The target is the bacterial small ribosomal subunit protein bS6.

Target sequence: MRPYELMVLIHPDTEEVKAQVDEISEVIKGLGGEFLKADIWGKRRLAYPVNKQIEGYYALLDFNLEPSKVSEIDRLLKLRDRVLRHLIVRLDEE

Starting nanobody (numbered sequentially along the chain): QVQLVETGGGLVQPGGSLRLSCTASGFLFSSRSTTWYRQAPGKQRELVAVIYSATGETNYTDSVRGRFTISRDNTKNMVYLQMNSLKPEDTAVYYCNVSSSNSWGQGTQVTVSS

The two are predicted to dock like this:
Amino acid sequence: MRPYELMVLIHPDTEEVKAQVDEISEVIKGLGGEFLKADIWGKRRLAYPVNKQIEGYYALLDFNLEPSKVSEIDRLLKLRDRVLRHLIVRLDEE
Amino acid sequence: QVQLVETGGGLVQPGGSLRLSCTASGFLFSSRSTTWYRQAPGKQRELVAVIYSATGETNYTDSVRGRFTISRDNTKNMVYLQMNSLKPEDTAVYYCNVSSSNSWGQGTQVTVSS
Repeated sequence: MRPYELMVLIHPDTEEVKAQVDEISEVIKGLGGEFLKADIWGKRRLAYPVNKQIEGYYALLDFNLEPSKVSEIDRLLKLRDRVLRHLIVRLDEE
Repeated sequence: QVQLVETGGGLVQPGGSLRLSCTASGFLFSSRSTTWYRQAPGKQRELVAVIYSATGETNYTDSVRGRFTISRDNTKNMVYLQMNSLKPEDTAVYYCNVSSSNSWGQGTQVTVSS
């Protein structure tokens, strides 16, 4: 497994932001990944609109996962209505 | 093994300023998001500020927004926290850490007292 960081932008009208992040952590675990930590930041005004939203919650998740499973995380996150944008970064790449 | 060292803490009056520094061995700050945390006596460690590795964007907890500035100097491989307009409630031990690190430094004490 390799170390990854997921930055996720969550819809500003989300009732339970931690619950959304917990669900994402369960997706990671379901693919055989090791969830390490999530940092959830308060609602923030965006520099530009994302899916017509001018605000949102950022969360930063650390995890280990097999590289072959990363495209499945990417696919599953795109299906979540409350996830406006995400970015996955492999932390041990040059 | 990631190793982190926090410096720059001290005793200041309310309204004062301090600049904290985070230095590291075993990685480059350009390759990982760096987060400052703080822990007051008897409280849980809380988020303060982050600089994201991929975008260089920053974020802050609401209680420090507009007063604290996180920055990164990739040439010196350092991350800073500039703390202005300090308040007694900012009194805590401040820690930096990076994505996927389970190692913590000793922290640096910040005390804001009249």

Nothing here is measured in a laboratory: all structures and effects on binding are computational predictions.

Step 1. If we introduce Leu28Ile and Ser100Gly into the starting nanobody, should we expect it to improve?

Prediction: Yes, improvement is expected. In CDR3, Gly100 keeps the hydrogen bond that serine made to target Asp62, since that bond uses the backbone. In CDR1, Ile28 grazes target Glu94, whereas leucine had no steady contact. Binder Arg32, Asn59 and Ser99 gain packing against target Leu91, Arg44 and Glu5, respectively, while binder Glu57 loses its salt bridge to target Arg85. Neither swap can be credited alone. Both carry forward into the parent sequence, the best design so far, on which each new step builds and against which it is judged.

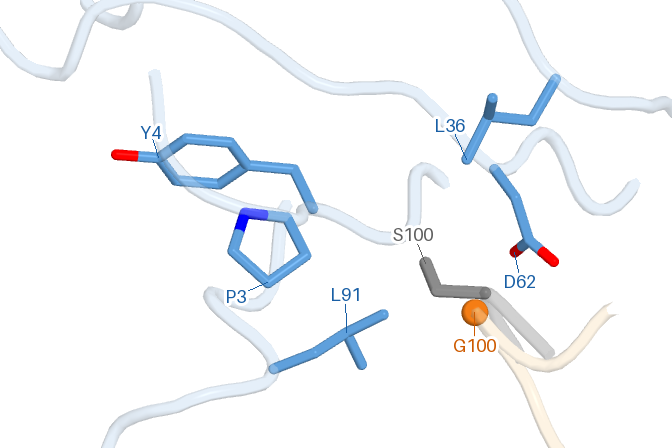
Ser100Gly near target Asp62, Leu36 and Leu91, with the old side chain in gray, the new residue in orange and target residues in blue. These views use one predicted model apiece and draw its polar contacts as dashes; some don't hold up in repeat predictions, and the text doesn't count them.

Step 2. What's the likely effect of Ala54Glu with Gly100Lys?

Prediction: Likely a large loss in binding. In the parent, CDR2's Ala54 rests against target Leu87 and Gly100 bonds to target Asp62. The variant has no reliable pose, so its contacts are unknown. A charge beside leucine or a long side chain at position 100 could be responsible. The parent stays.

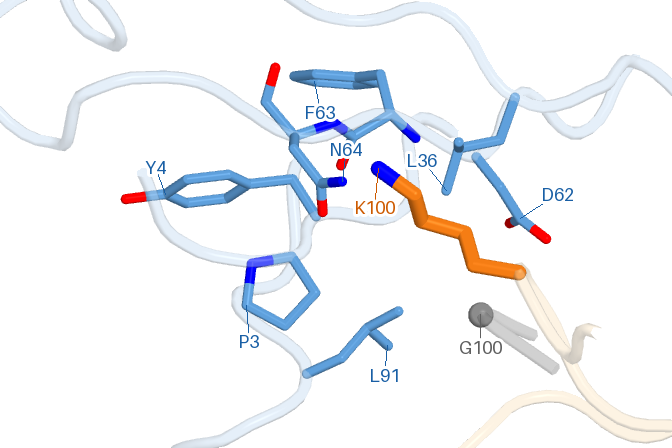
Gly100Lys laid onto the parent's pose, near target Leu36, Asp62 and Asn64.

Step 3. Do Ser33Asp and Glu57Gln together weaken binding?

Prediction: Yes, severely, and no convincing complex emerges. Ser33 in CDR1 hydrogen-bonds to target Glu5 in the parent, while Glu57 in CDR2 only brushes target Tyr58. Aspartate would bring a negative charge up to Glu5, so repulsion is a plausible cause, though the pair does not isolate it. Neither swap is kept.

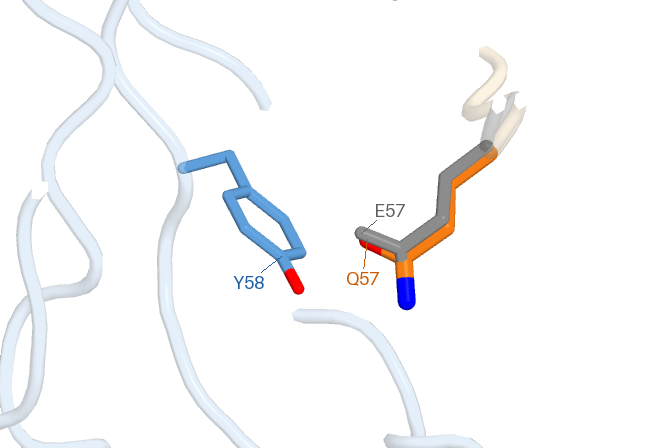
Glu57Gln laid onto the parent's pose, beside target Tyr58.

Step 4. If we introduce Ser33Thr and Gly100Glu, should we expect the binder to improve?

Prediction: No, expect a steep decline, with no dependable placement on the target. Threonine retains the hydroxyl that Ser33 offers to target Glu5. Glutamate at position 100 is the more suspect change, adding bulk and negative charge where the binder's backbone meets target Asp62. Both are dropped.

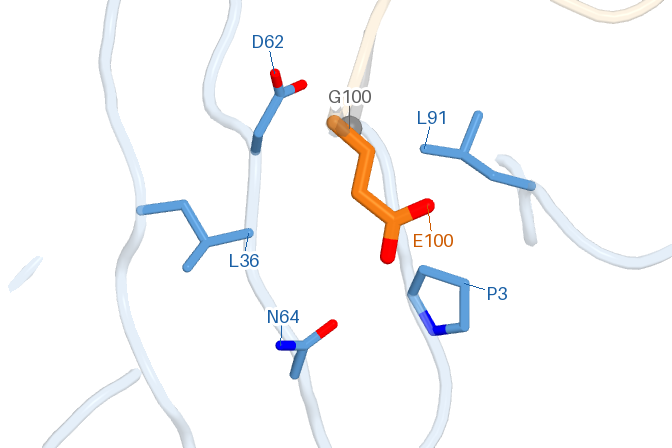
Gly100Glu near target Leu36, Asp62 and Asn64.

Step 5. What's the likely effect of Ser99Arg with Gly100Ser?

Prediction: Likely a major loss in binding, with the pose left uncertain. The parent's Ser99 in CDR3 hydrogen-bonds to target Glu5 and sits against Glu5 and Leu91. Serine at position 100 already bonded to target Asp62 in the starting design, so suspicion falls on Arg99, which may be too large despite a charge that suits Glu5. The parent is unchanged.

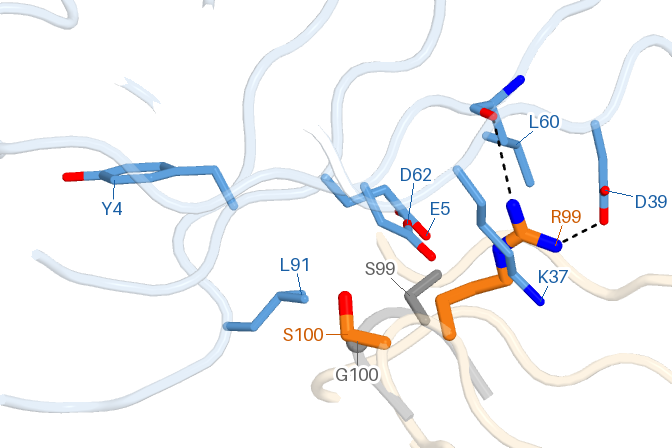
Ser99Arg and Gly100Ser near target Glu5, Asp62 and Leu91.

Step 6. Does Val50Trp weaken binding?

Prediction: Yes, it is expected to weaken it greatly. Val50 in CDR2 lies against target Trp41. Tryptophan keeps that contact and reaches target Leu60, while binder Tyr52 picks up target Leu87. However, binder Ala54 loses Leu87 and binder Ser99 loses its hydrogen bond to target Glu5. The large ring seems to gain local packing by unsettling contacts elsewhere, and valine stays.

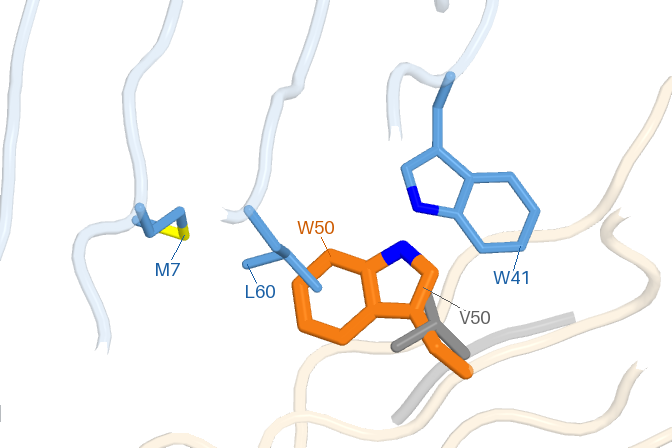
Val50Trp among target Met7, Trp41 and Leu60.

Step 7. Should we expect Thr35Ile and Gly100Leu to improve the binder?

Prediction: No, expect a sharp decline, and the variant finds no credible pose. In the parent, CDR1's Thr35 touches target Trp41 and Gly100 bonds to target Asp62. Isoleucine removes a hydroxyl and both swaps add hydrophobic bulk, so either could disturb the fit. Neither carries forward.

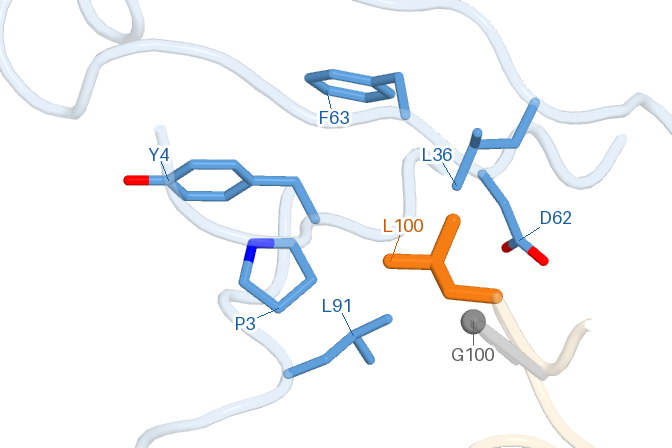
Gly100Leu laid onto the parent's pose, near target Leu36, Asp62 and Leu91.

Step 8. What's the likely effect of Gly100Ala?

Prediction: Likely no real change. Alanine preserves the backbone hydrogen bond to target Asp62. Glycine, alanine and serine can all make this bond, whereas lysine, glutamate and leucine appear only in pairs that fare badly. This suggests that the position needs to be small, without strictly requiring glycine. The parent keeps Gly100.

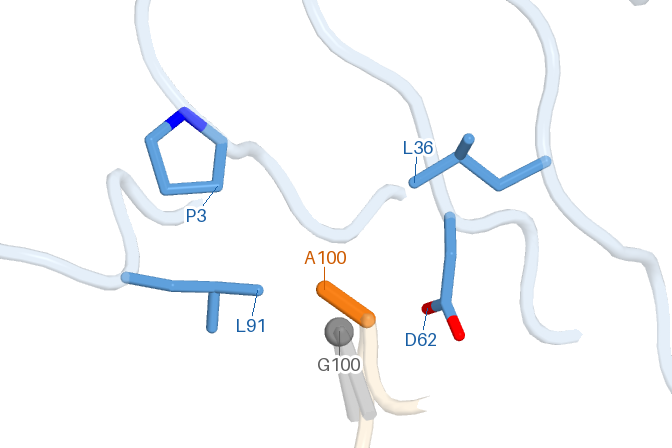
Gly100Ala near target Pro3, Leu36, Asp62 and Leu91.

Step 9. Do Arg32His and Tyr52Ser together weaken binding?

Prediction: Yes, considerably. In CDR1, histidine maintains arginine's contact with target Leu91. In CDR2, Tyr52 lies against target Met7, Tyr58 and Leu60, but serine merely skims Tyr58. The lost hydrophobic packing is the likelier cause, and it apparently outweighs any relief from binder Arg65 no longer sitting near the similarly charged target Arg44. Both swaps are discarded.

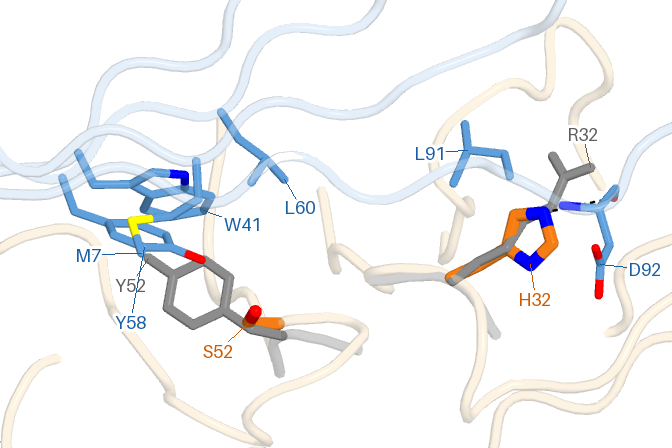
Tyr52Ser and Arg32His, with target Met7, Tyr58, Leu60 and Leu91.

Step 10. If we introduce Asn59Trp, should we expect the binder to improve?

Prediction: No, expect a decline. Asn59 in CDR2 nestles against target Trp41 and Arg44. The variant adopts a different pose, with Trp59 on target Val27, Gly30 and Leu76. Tryptophan may fit the original site poorly or be drawn to this other hydrophobic patch. The parent keeps asparagine.

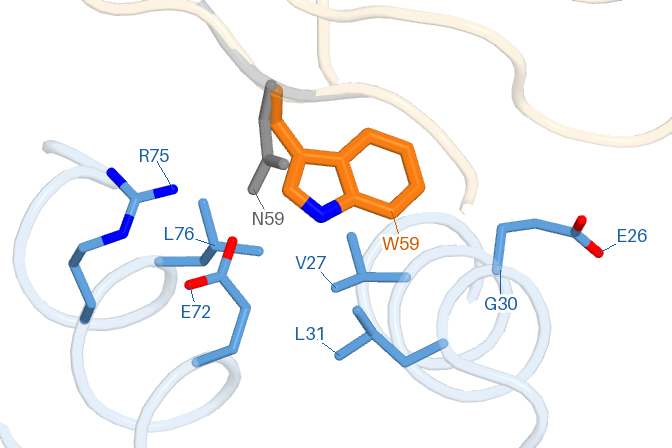
Asn59Trp near target Val27, Gly30 and Leu76, with the parent laid onto the new pose.

Step 11. What's the likely effect of Thr55Gln with Asn59Gln?

Prediction: Likely a heavy loss in binding, with no well-defined complex. In the parent's CDR2, Thr55 lightly touches target Met7 and Leu87, and Asn59 meets target Trp41 and Arg44. Both replacements are longer polar side chains, but these contacts do not explain so large a drop. Neither is kept.

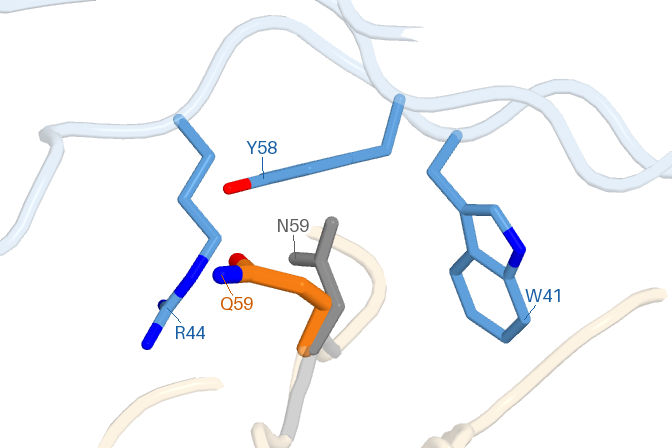
Asn59Gln laid onto the parent's pose, near target Trp41, Arg44 and Tyr58.

Step 12. Do Thr55Ser and Gly100Lys together weaken binding?

Prediction: Yes, drastically, and the binder cannot be placed with confidence. Serine removes just a methyl group from a residue at the fringe of target Met7 and Leu87. Lys100 now appears in a poor outcome with a different partner swap, which strengthens the suspicion that it crowds the approach to target Asp62. The parent stands.

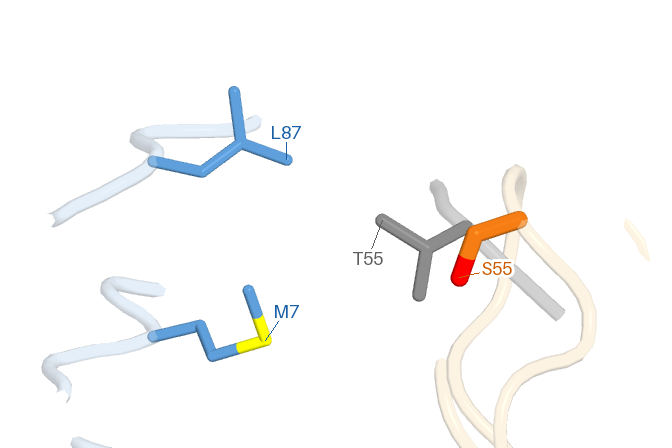
Thr55Ser laid onto the parent's pose, near target Met7 and Leu87.

Step 13. If we introduce Ser31Arg and Ser33Thr, should we expect the binder to improve?

Prediction: No, expect no meaningful change. In CDR1, Ser31 only grazes target Leu91, whereas arginine lies along target Glu94, forms a salt bridge with it and hydrogen-bonds to the backbone of target Glu93. Thr33 preserves the hydrogen bond to target Glu5, which points further toward Glu100 as the trouble in step 4. The new contacts bring no net gain, perhaps because the target's exposed tail is mobile. Neither swap is adopted.

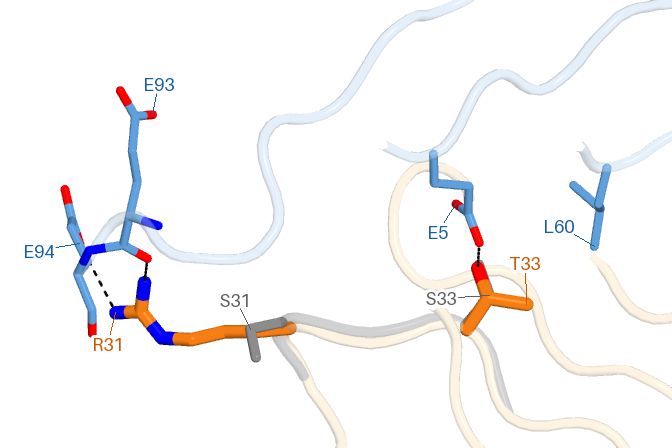
Ser31Arg and Ser33Thr, with target Glu5, Glu93 and Glu94.

Step 14. What's the likely effect of Thr58Gly?

Prediction: Likely a large loss in binding, with no trustworthy pose. Thr58 in CDR2 bonds to target Arg44 through its backbone, which glycine could do in principle. Threonine favors an extended strand, however, and flexible glycine may fail to hold the backbone in position. Threonine stays.

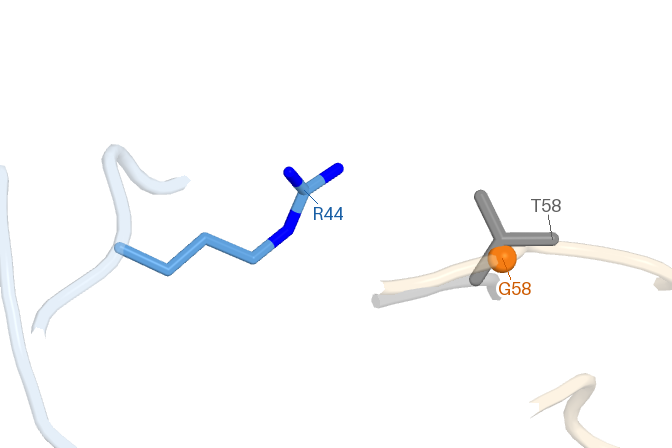
Thr58Gly laid onto the parent's pose, beside target Arg44.

Step 15. Does Tyr52Arg weaken binding?

Prediction: Yes, a weaker interaction is expected. Arginine forms a salt bridge with target Glu5, hydrogen-bonds to target Tyr58 and still touches target Met7. It gives up tyrosine's packing on target Tyr58 and Leu60, and binder Ala54 loses target Leu87. The polar gains seem not to repay the lost hydrophobic contact, so the swap is dropped.

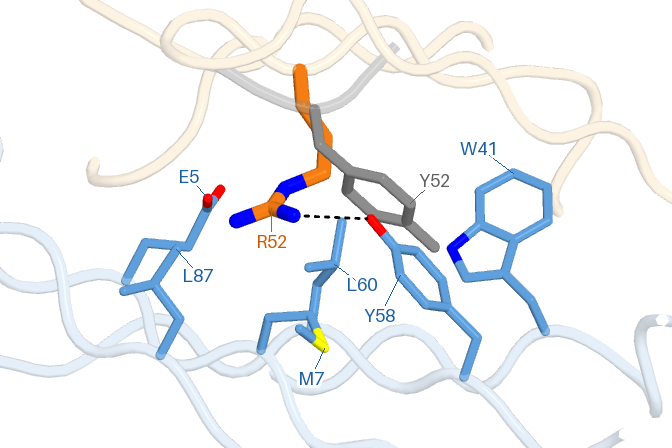
Tyr52Arg among target Glu5, Met7, Tyr58 and Leu60.

Step 16. Should we expect Arg32Lys and Ala54Arg to improve the binder?

Prediction: No, expect a pronounced decline, with no settled binding mode. In the parent, Arg32 leans on target Leu91 and Ala54 on target Leu87. Lysine keeps the charge at position 32, while arginine at 54 is a much bigger change. As in step 2, a long charged side chain may suit Leu87 poorly, though neither step isolates this. The parent remains.

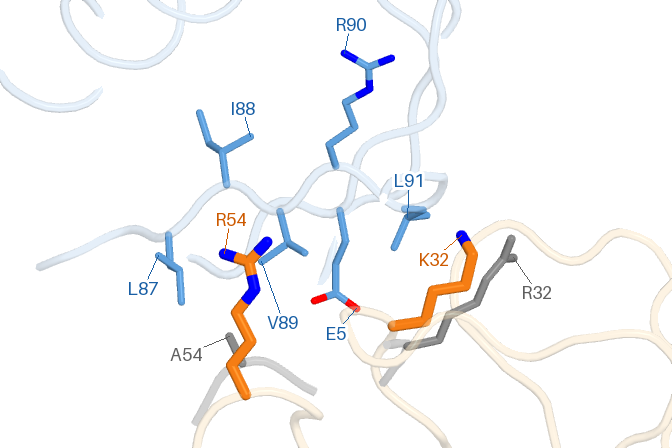
Ala54Arg and Arg32Lys laid onto the parent's pose, near target Leu87, Arg90 and Leu91.

Step 17. What's the likely effect of Val50Gly?

Prediction: Likely little difference. Valine's packing on target Trp41 dwindles to a faint touch with glycine, at no evident cost. Taken with step 6, this suggests that avoiding bulk at position 50 matters more than the contact itself. The parent keeps valine.

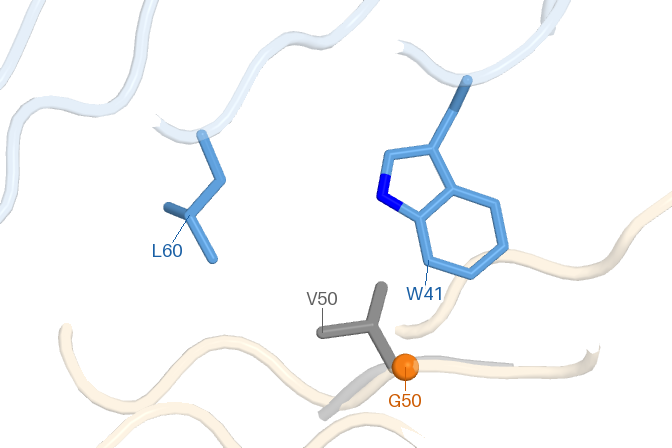
Val50Gly near target Trp41 and Leu60.

Step 18. Does Ser33Arg weaken binding?

Prediction: No, it is expected to strengthen it. Serine hydrogen-bonds to target Glu5, but arginine forms salt bridges with target Glu5, Asp39 and Asp62 and packs against Glu5 and Leu60. A long, positive side chain appears well matched to this acidic cluster on the target's strands, consistent with the poor showing of the Asp33 pair.

The pose also shifts. In CDR3, Val98 and Ser101 gain backbone hydrogen bonds to target Lys37, and Asn102 meets target Leu36. The binder's framework Tyr37 loses its bond to Lys37, while binder Ala54 and Asn59 lose their packing on target Leu87 and Trp41, respectively. Arg33 joins the parent sequence.

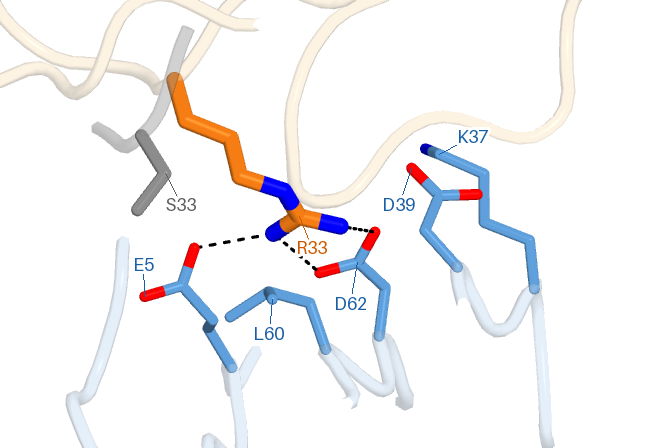
Ser33Arg among target Glu5, Lys37, Asp39, Leu60 and Asp62.

Step 19. If we introduce Tyr52Met and Asn59Tyr, should we expect the binder to improve?

Prediction: Yes, a gain is expected. In the shifted parent, Tyr52 only skims target Trp41 and Leu60, and Asn59 only skims target Trp41 and Arg44. Met52 and Tyr59 both settle against Trp41, and Tyr59 hydrogen-bonds to the backbone of target Gly42. Binder Thr35 gains packing and a hydrogen bond with target Asp39, and binder Asn97 meets target Lys37. Binder Arg33 and Leu47 lose their packing on target Glu5 and Trp41, respectively. A flexible hydrophobic chain and an aromatic ring plausibly restore the cover on Trp41, though their separate shares are unknown. Both swaps are kept.

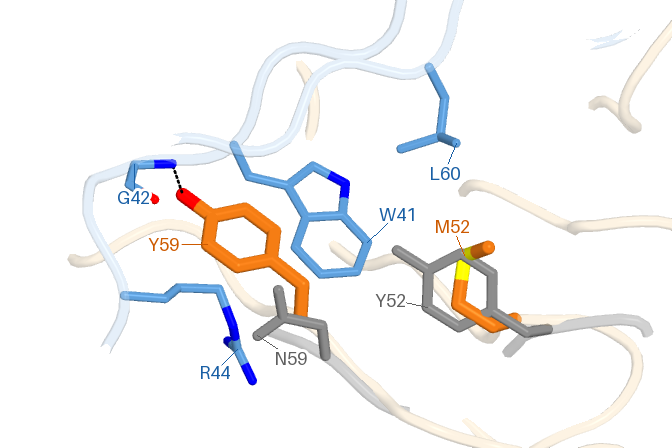
Asn59Tyr and Tyr52Met near target Trp41, Gly42, Arg44 and Leu60.

The best design overall comes from step 19 and carries Leu28Ile, Ser33Arg, Tyr52Met, Asn59Tyr and Ser100Gly. It is predicted to bind far better than the starting nanobody, with a confidently modelled interface.

Final sequence: QVQLVETGGGLVQPGGSLRLSCTASGFIFSSRRTTWYRQAPGKQRELVAVIMSATGETYYTDSVRGRFTISRDNTKNMVYLQMNSLKPEDTAVYYCNVSGSNSWGQGTQVTVSS

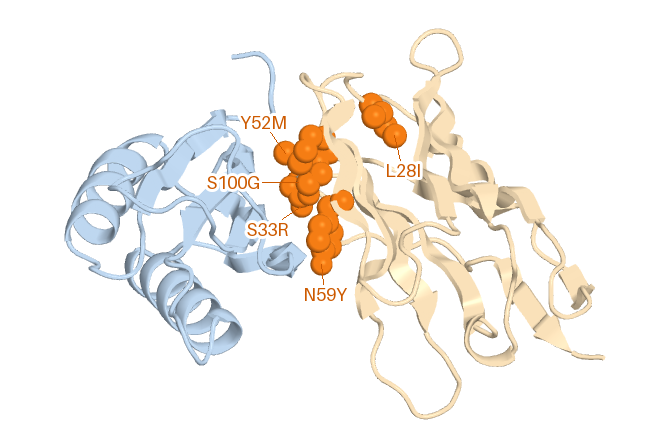
The whole final complex, with the target in pale blue, the binder in pale orange and the side chains that differ from the start as orange spheres.

So what does bS6 want from a binder? The predictions favor arginine at binder position 33, reaching the target's acidic Glu5, Asp39 and Asp62 despite the nearby positive charge of target Lys37. This is the only improvement traced to a single swap. Binder Thr35 and Tyr37 support it with hydrogen bonds to Asp39.

Around target Trp41, the predictions favor hydrophobic cover from binder Met52 and Tyr59, with a modest side chain such as valine at position 50. Nearby, binder Glu57 pairs with target Arg44, and threonine is preferred to glycine at binder position 58. CDR3 works largely through backbone hydrogen bonds to target Lys37 and Asp62, and does best with a small residue such as glycine or alanine at position 100.

The single swaps to avoid, all tested before the pose shifted, are tryptophan at binder position 50 or 59, arginine at 52 and glycine at 58. Paired swaps also caution, less conclusively, against an acid at 33, serine at 52, long charged residues at 54 and bulk at 99 or 100. Added contacts are predicted to help when they complement the target without costing the binder more important ones elsewhere.